# Side-chain replacements in a minibinder against a tellurite resistance protein

The site on this tellurite resistance protein posed a problem of mixed chemistry. Its largely helical surface placed leucine, valine, alanine and phenylalanine beside charged side chains, many of them acidic. A binder had to cover the nonpolar patches without stripping water from charged groups and leaving them unpaired.

Target sequence: MLGKLFGKKAEAVVQKFSGRTDYLEAVCAGAALVAAADGEIGDDEVSATVKAVKANKVLAQGFEPQVIEKTINSMLDRAGGGRVGRAGLRKEISEIAKDAEMAEAVVLTMLDVAEADGSIAPEEQKVLDSVAKDLGIDLSRLAA

Starting binder, 64 residues: QRARRARLARLRARIPRLRARLKALEEEQERSGSPPTFTDVLLFQILSQFLSRKEKAEKELEAQ

Predicted structure:
């Protein structure tokens, strides 16, 4: 998984931190903001977003499917609750991802989830750029 | 066709940077006497997955 370069010590560290719900919450908040990029979240967007988050290999390795699903559904409800809900999600992401390595991990995971369905729509890209800017991450180095 | 070429060019520029970054992370961990932190492990795994997705996308665009 992490291969022999990180070895069994890496697996013990991952296992110890497998309950890092703050990381999962930040990623799910970001995914929900992307899903709400055009101001509304339809049932198809909800289903696609839940599927993409649950299928993400990094998230699936660190968290149980039920925890992932509960978290993303909670964040989608908040993102669908208008500007106040979306502003709260943006603030929560910034509070969780204060250090540079966690910020990059969160932004990369959000991007990975957003690309799961193929291309990223222009309004979705704006949300990703805005969150990356909040966190001090140069998204242009990561985009393809 | 123009959009395809532009996307392929961006992938070809980014993939070597990602590979180099992953290699640098591995080398630093090997030199370190300390076990990796959760963030170290997570970042390595995320970058590996991100690289894998970009390599797959590059192959698919080249096949078109």
């Amino acid at each position: 998984m992490l291969g022999k370069l990180f070895g069994k010590k890496a697996e013990a560290v991952v296992q110890k931190f497998s309950g890092r719900t703050d990381y999962l919450e930040a990623v799910c908040a970001g995914a929900a903001l992307v899903a709400a990029a055009d101001g509304e979240i339809g049932d198809d967007e909800v289903s696609a977003t839940v599927k993409a988050v649950k299928a993400n290999k990094v998230l699936a390795q660190g968290f149980e499917p039920q925890v992932i699903e509960k978290t993303i559904n909670s964040m989608l409800d908040r993102a669908g609750g208008g500007r106040v809900g979306r502003a709260g999600l943006r603030k929560e992401i910034s509070e969780i991802a204060k250090d540079a390595e966690m910020a990059e991990a969160v932004v990369l995971t959000m991007l990975d989830v957003a690309e799961a369905d193929g291309s990223i729509a222009p309004e979705e890209q704006k949300v990703l750029d805005s969150v990356a800017k909040d966190l001090g991450i140069d998204l242009s180095r990561l985009a393809a | 066709q123009r959009a395809r070429r532009a996307r392929l060019a961006r992938l070809r520029a980014r993939i070597p940077r990602l590979r180099a970054r992953l290699k640098a992370l591995e080398e630093e961990q090997e030199r370190s006497g300390s076990p990796p932190t959760f963030t170290d492990v997570l970042l390595f795994q995320i970058l590996s997955q991100f690289l894998s997705r970009k390599e797959k996308a590059e192959k698919e665009l080249e096949a078109q």

Every structure and outcome described here was computed, and none was measured in an assay.

In the starting model, the binder's second helix supplied most of the interface. Its F38, L42, I46 and F50 lay against largely nonpolar target residues, while its R53 formed a salt bridge with target D112. The first helix and the connecting loop added further contacts. A script chose the replacements, and each candidate was built on and compared with the incumbent, the best design up to that point. Replacements always refer to the binder.

## F38L

Under F38L, predicted binding to the target improved. Near the start of the second helix, the phenylalanine had rested against target V13, F17 and R20. Leucine kept V13 and F17 and met E101 and A105 in place of R20, which suggested that a smaller, branched hydrophobe settled more easily between these helices. Binder T39 also traded its contact with target E101 for a hydrogen bond to E104, and binder R21 and E26 gained hydrogen bonds to the target backbone. F38L was carried forward.

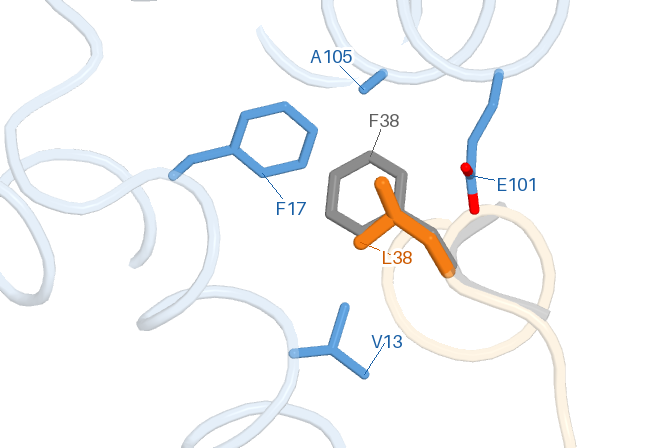
F38L is shown with target V13, F17, E101 and A105, the old binder laid onto the new pose, with the old side chain gray, the new one orange and target residues blue. Each close-up shows one of several predicted models, with close polar atoms joined by dashes; a bond that most other predictions lack is treated as absent in the text.

## D40T, Q45Y, Q49E and F50Y

In silico, D40T, Q45Y, Q49E and F50Y together lowered the expected affinity. All four lay in the second helix. Binder Q49 had touched target K57 and hydrogen-bonded to D112, whereas glutamate only grazed D112, possibly because the two carboxylates repelled. Binder Y50 largely lost the phenylalanine's packing against target L111 and E115. Binder Y45 settled against target V58, and T40 found no lasting partner. The loss could not be assigned to any one replacement, and the incumbent stayed.

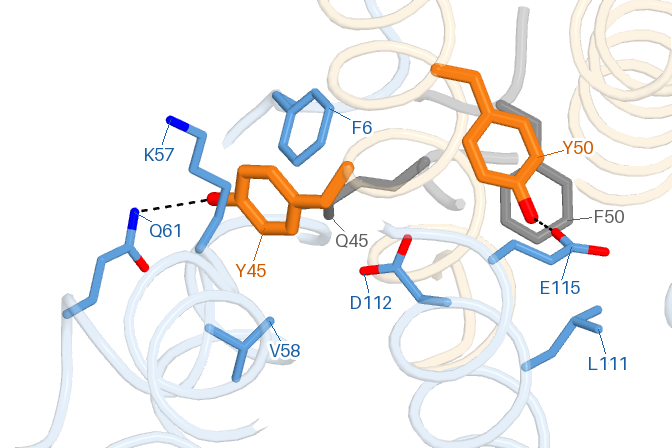
Q45Y and F50Y are shown with target F6, K57, V58, Q61, L111, D112 and E115.

## Q45E

The model suggested that Q45E left affinity lower than before. This second-helix glutamine had only brushed target K57, V58 and Q61, yet with glutamate the binder could not be placed reliably. Such light contacts did not explain the result. The replacement was dropped.

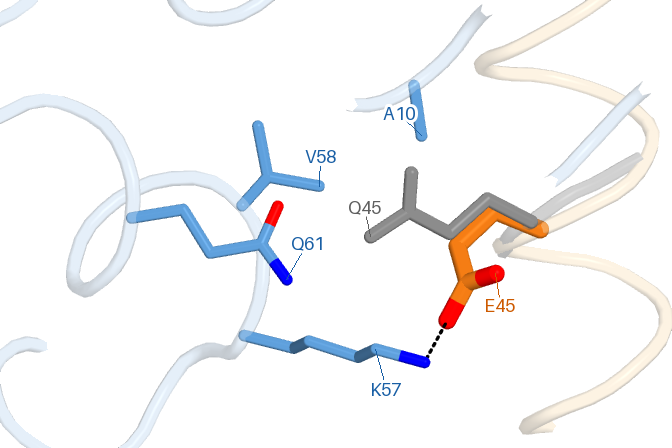
Q45E is shown with target A10, K57, V58 and Q61.

## L43I

Our calculations indicated that L43I disfavored complex formation. The leucine, in the second helix, had packed against target L108, and the candidate gave no trustworthy bound arrangement. Isoleucine is the same size but branches next to the backbone, so it may have fitted the helix or the target leucine less comfortably. Leucine was retained.

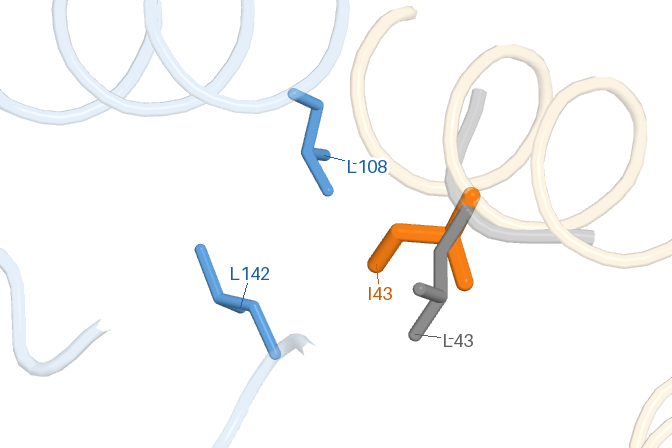
L43I is shown with target L108 and L142.

## E30W

Between E30W and the incumbent, the predicted advantage in binding went to the incumbent. The first-helix glutamate had lain against target L2. Tryptophan offered that leucine more nonpolar surface, but the modelled complex became too uncertain to show any such contact. The bulky ring or the lost charge might have been responsible. Glutamate stayed.

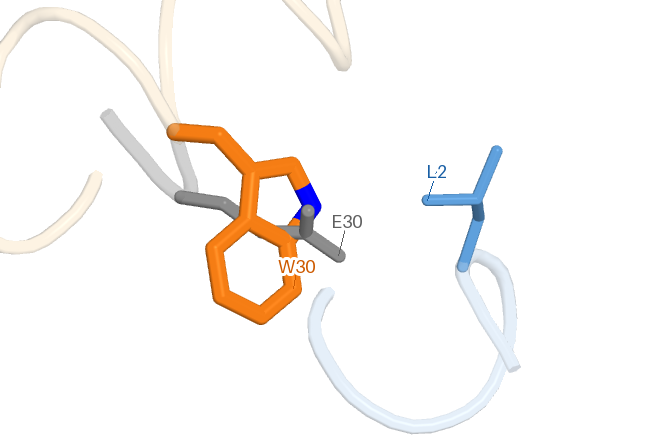
E30W is shown with target L2.

## Q49N

The Q49N candidate was predicted to be better able to bind the target. In the second helix, glutamine had touched target K57 while hydrogen-bonding to D112. Asparagine, one methylene shorter, gave up K57, kept the hydrogen bond and packed against D112 as well. Binder R53, a helical turn away, gained a hydrogen bond to the backbone of target D112 and contact with E115, although binder E26 lost its bond to target G3. The shorter amide plausibly let this stretch sit more snugly against the acidic patch. Q49N joined F38L in the incumbent.

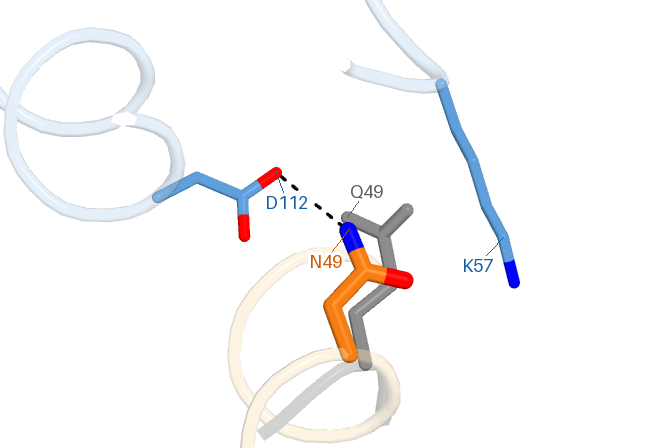
Q49N is shown with target K57 and D112.

## Q45E in the presence of N49

Under Q45E, now made on the incumbent carrying N49, computed binding was essentially unaffected. Glutamine had skimmed target V58, and glutamate skimmed A10 and V58, while binder F44 picked up target L2. The same replacement had been unfavorable earlier, so its effect appeared to depend on the surrounding design. It helped in neither setting and was not adopted.

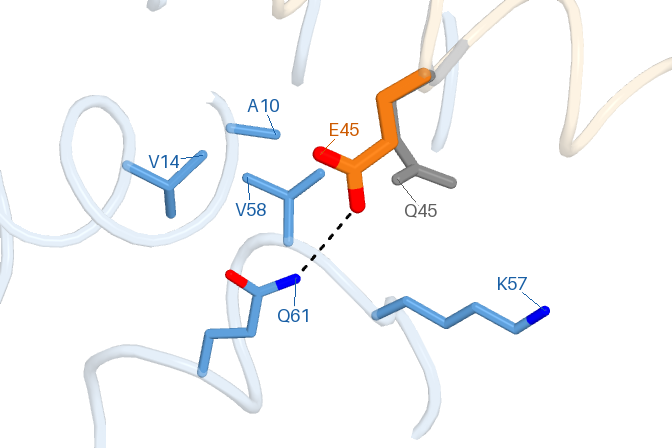
Q45E is shown with target A10, V14, K57, V58 and Q61.

## R53V

In silico, R53V sharply lowered the expected affinity. From the second helix, arginine had formed salt bridges with target D112 and E115, hydrogen-bonded to their backbones and lain against E115 and A116. With valine, no dependable binding mode emerged. A short hydrocarbon has neither the reach nor the charge to pair with those carboxylates, which probably accounted for the loss. Arginine was kept.

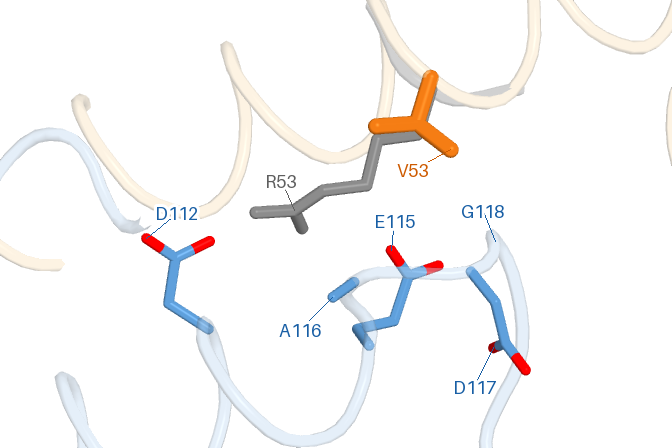
R53V is shown laid onto the earlier design's pose, with target D112, E115, A116, D117 and G118.

## S34R, L38F, N49S and A57K

The model suggested that S34R, L38F, N49S and A57K together left affinity far lower than before. Binder position 34, in the loop, and position 57, in the second helix, had no persistent target contact before or after. The restored F38 kept the leucine's contacts with target V13, F17 and E101 and added A105. Binder S49 scarcely reached target D112 and lost the hydrogen bond, and binder R53 lost its bond to that residue's backbone. A looser hold on the acidic patch was a reasonable explanation, but the candidate also undid the favorable F38L, so the causes could not be separated. All four were discarded.

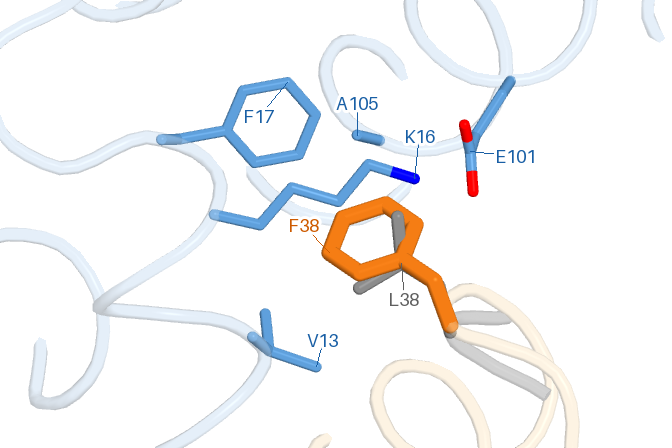
L38F is shown with target V13, K16, F17, E101 and A105.

## R7W, R21Q, D40P and F50Y

Our calculations indicated that R7W, R21Q, D40P and F50Y together strongly disfavored complex formation. In the binder's first helix, R7 had made no regular contact, while R21 had hydrogen-bonded to the backbone of target L142 and A144. In the second, D40 had grazed target F6, and F50 had covered target L111 and E115. The candidate's position on the target was unresolved. Proline lacks a backbone amide hydrogen and could have disturbed the helix, although its effect was not isolated. The incumbent stood.

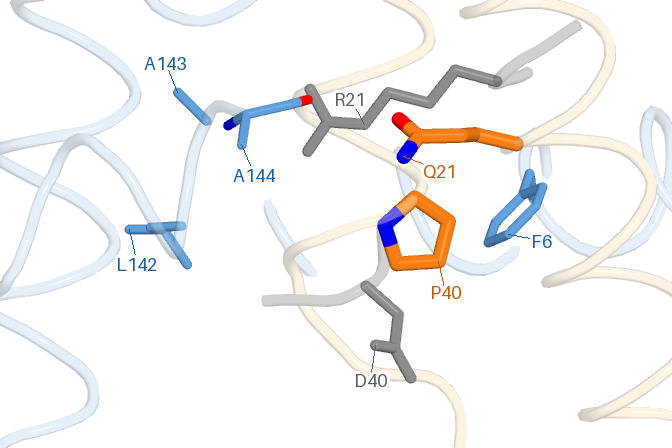
R21Q and D40P are shown laid onto the earlier design's pose, with target F6, L142, A143 and A144.

## K54L

Between K54L and the incumbent, modelled binding favored the incumbent by a wide margin. The second-helix lysine had formed a salt bridge with target E115, and leucine held no stable contact. Binder N49 also lost its hydrogen bond and packing with target D112, and binder V41 left target K9. Leucine generally suits a helix, so the missing charge pair seemed the likelier cause. The replacement was rejected.

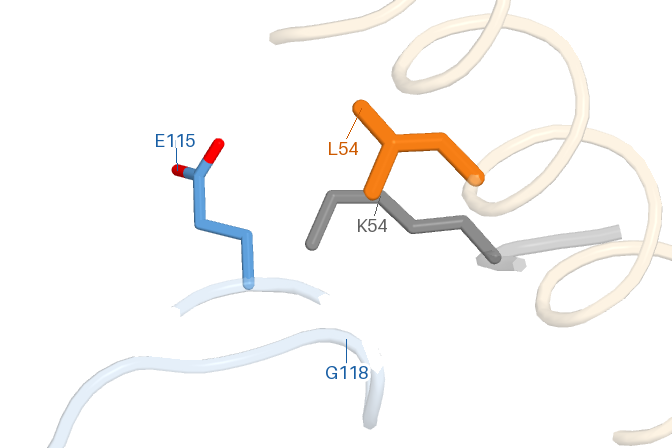
K54L is shown with target E115 and G118.

## K54S

The K54S candidate was predicted to be much less able to bind. Serine likewise gave up the salt bridge to target E115 and found nothing in its place. Binder L38 gained a backbone hydrogen bond to target E101, but binder V41 lost target K9 and binder R53 lost its bond to the D112 backbone. A hydrophobic and a small polar side chain had now both fared badly, pointing to a need for positive charge with some reach. Lysine remained.

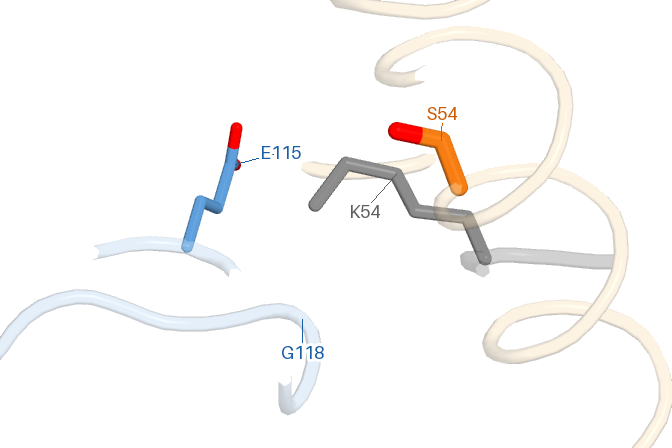
K54S is shown with target E115 and G118.

## L42T, F44Y, I46V and K54R

Under L42T, F44Y, I46V and K54R, all in the second helix, predicted binding improved. Binder T42 kept target A105 and added L108, while binder Y44 kept target F6 and added L2. The smaller V46 still touched target L108 and D112, and R54 preserved the salt bridge to target E115, consistent with a need for a cation there.

The binder also shifted on the target. Its Q29 gained a backbone hydrogen bond to target K9, and its loop residues P36 and T37 met target A10 and E101, respectively. Binder V41 moved off target K9, A10 and V13. Smaller side chains at positions 42 and 46 may have allowed this reseating, but no replacement could be credited alone. All four were carried forward.

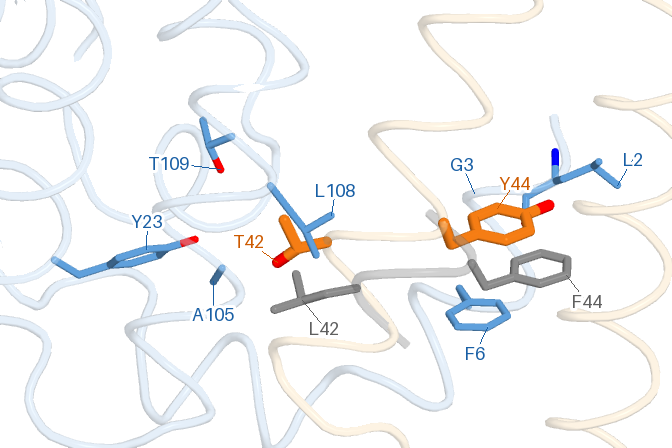
L42T and F44Y are shown with target L2, G3, F6, Y23, A105, L108 and T109.

## T37S

In silico, T37S left the expected affinity about the same. Threonine and serine at this loop position both lay against target E101, so the threonine's methyl group appeared dispensable. A new contact between binder E30 and target L5 brought no clear benefit. The incumbent kept threonine.

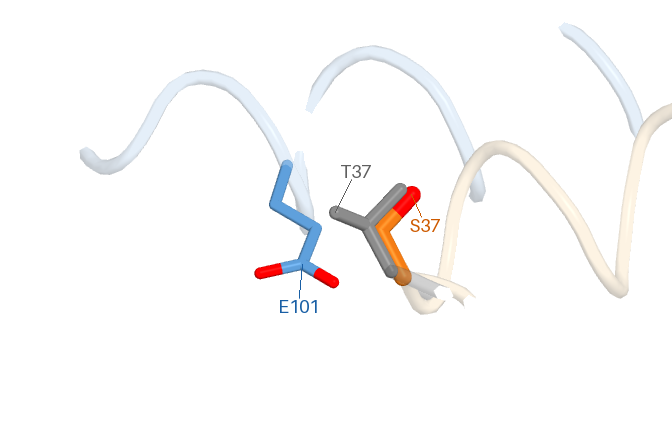
T37S is shown with target E101.

## V41L

The model suggested that V41L left affinity roughly where it was. In the second helix, valine had touched target F6, and the longer leucine reached A10 and V13 too. Binder L38, however, lost its own contact with V13. The two side chains seemed to trade the same nonpolar surface, which could explain why the added reach brought no net gain. Valine stayed.

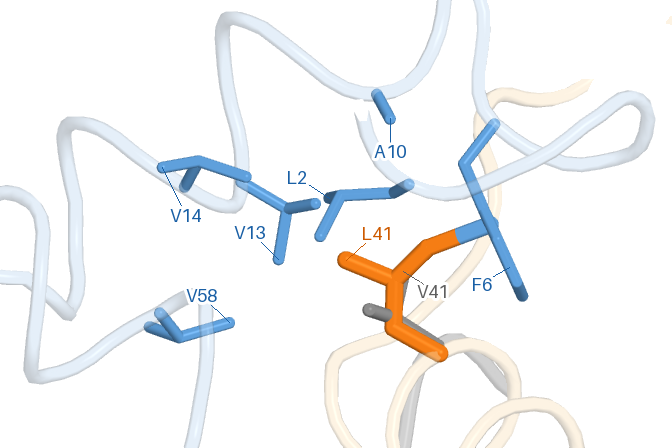
V41L is shown with target L2, F6, A10, V13, V14 and V58.

## Q29F, Y44I, F50Y and R53M

Our calculations indicated that Q29F, Y44I, F50Y and R53M together heavily disfavored complex formation. In the first helix, binder F29 kept the backbone hydrogen bond to target K9 but lost the glutamine's packing against F6 and K9. In the second, I44 kept target F6 but lost L2, and Y50 kept target E115 but lost L111. Binder M53 touched only target A116, with no salt bridge to D112. The loss of that charge echoed R53V, although every replaced position had shed contacts and could have contributed. None was retained.

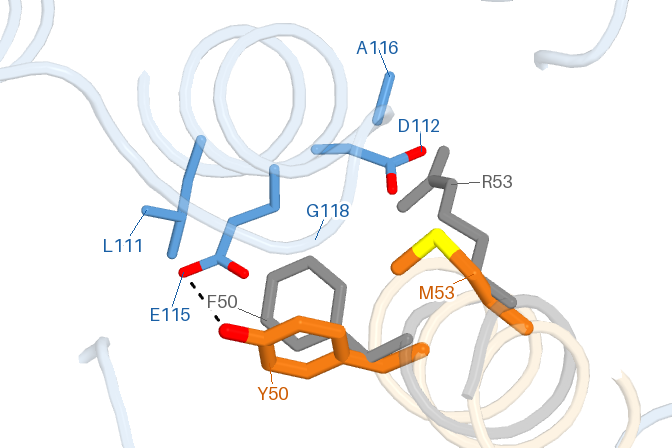
R53M and F50Y are shown with target L111, D112, E115, A116 and G118.

## L25Y, E26L, L38F and R53D

Against a candidate carrying L25Y, E26L, L38F and R53D, the incumbent held a large advantage in predicted binding. Binder L25 and E26, in the first helix, had not engaged the target consistently. Binder L38 had nestled among target V13, F17, Y23, V58, E101 and A105, and binder R53 had paired with target D112. No credible complex was obtained for the candidate. Aspartate would have faced an acidic patch with like charge, and phenylalanine might have crowded the leucine's pocket, but both explanations remained inferences. The incumbent was unchanged.

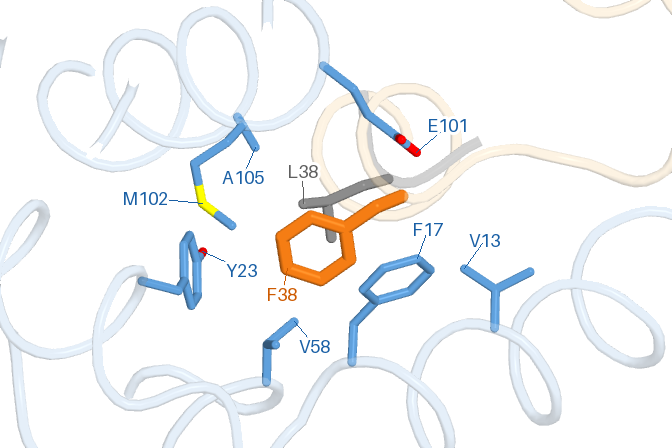
L38F is shown with target V13, F17, Y23, V58, E101, M102 and A105.

## The resulting design

The best design overall carried F38L, L42T, F44Y, I46V, Q49N and K54R. Its predicted binding was far better than that of the starting binder, and its interface was modelled with confidence.

Final sequence: QRARRARLARLRARIPRLRARLKALEEEQERSGSPPTLTDVTLYQVLSNFLSRREKAEKELEAQ

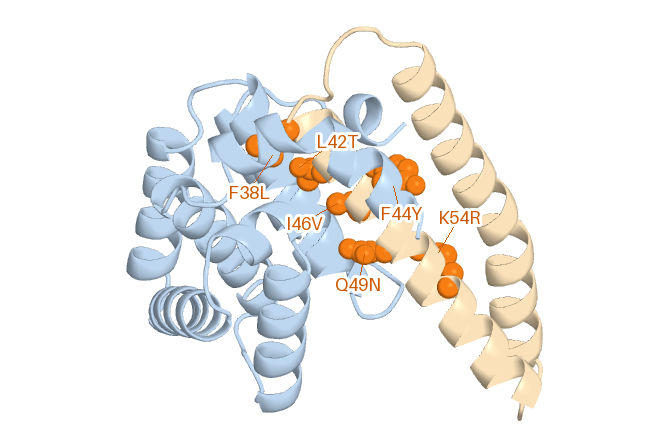
The whole final complex is shown with the target pale blue, the binder pale orange and the side chains that differ from the start as orange spheres.

## What the predictions favored for this target

The clearest preference was for long, positively charged side chains facing target D112 and E115: arginine at binder position 53, and lysine or arginine at 54. Every candidate that removed either charge fared far worse. Beside them, position 49 did best with a short neutral amide, asparagine, hydrogen-bonded to target D112.

On the nonpolar surface, the predictions favored fit over bulk. Leucine outperformed phenylalanine at binder position 38, beside target V13, F17 and A105, and outperformed isoleucine at 43, against target L108. Compact T42 and V46 also lay against target L108, and aromatic Y44 covered target L2 and F6, though these binder residues were supported only as a group with R54. Binder F50 covered target L111 and E115. Tyrosine there appeared only in losing combinations and was never tested alone. Binder R21, Q29, P36 and T39 supplied supporting contacts, while positions 37 and 41 tolerated conservative replacements without gain.

The predictions argued against tryptophan at binder position 30 and found no benefit in glutamate at 45. Above all, they favored keeping the leucines at 38 and 43 and avoiding any loss of positive charge opposite the target's acidic patch.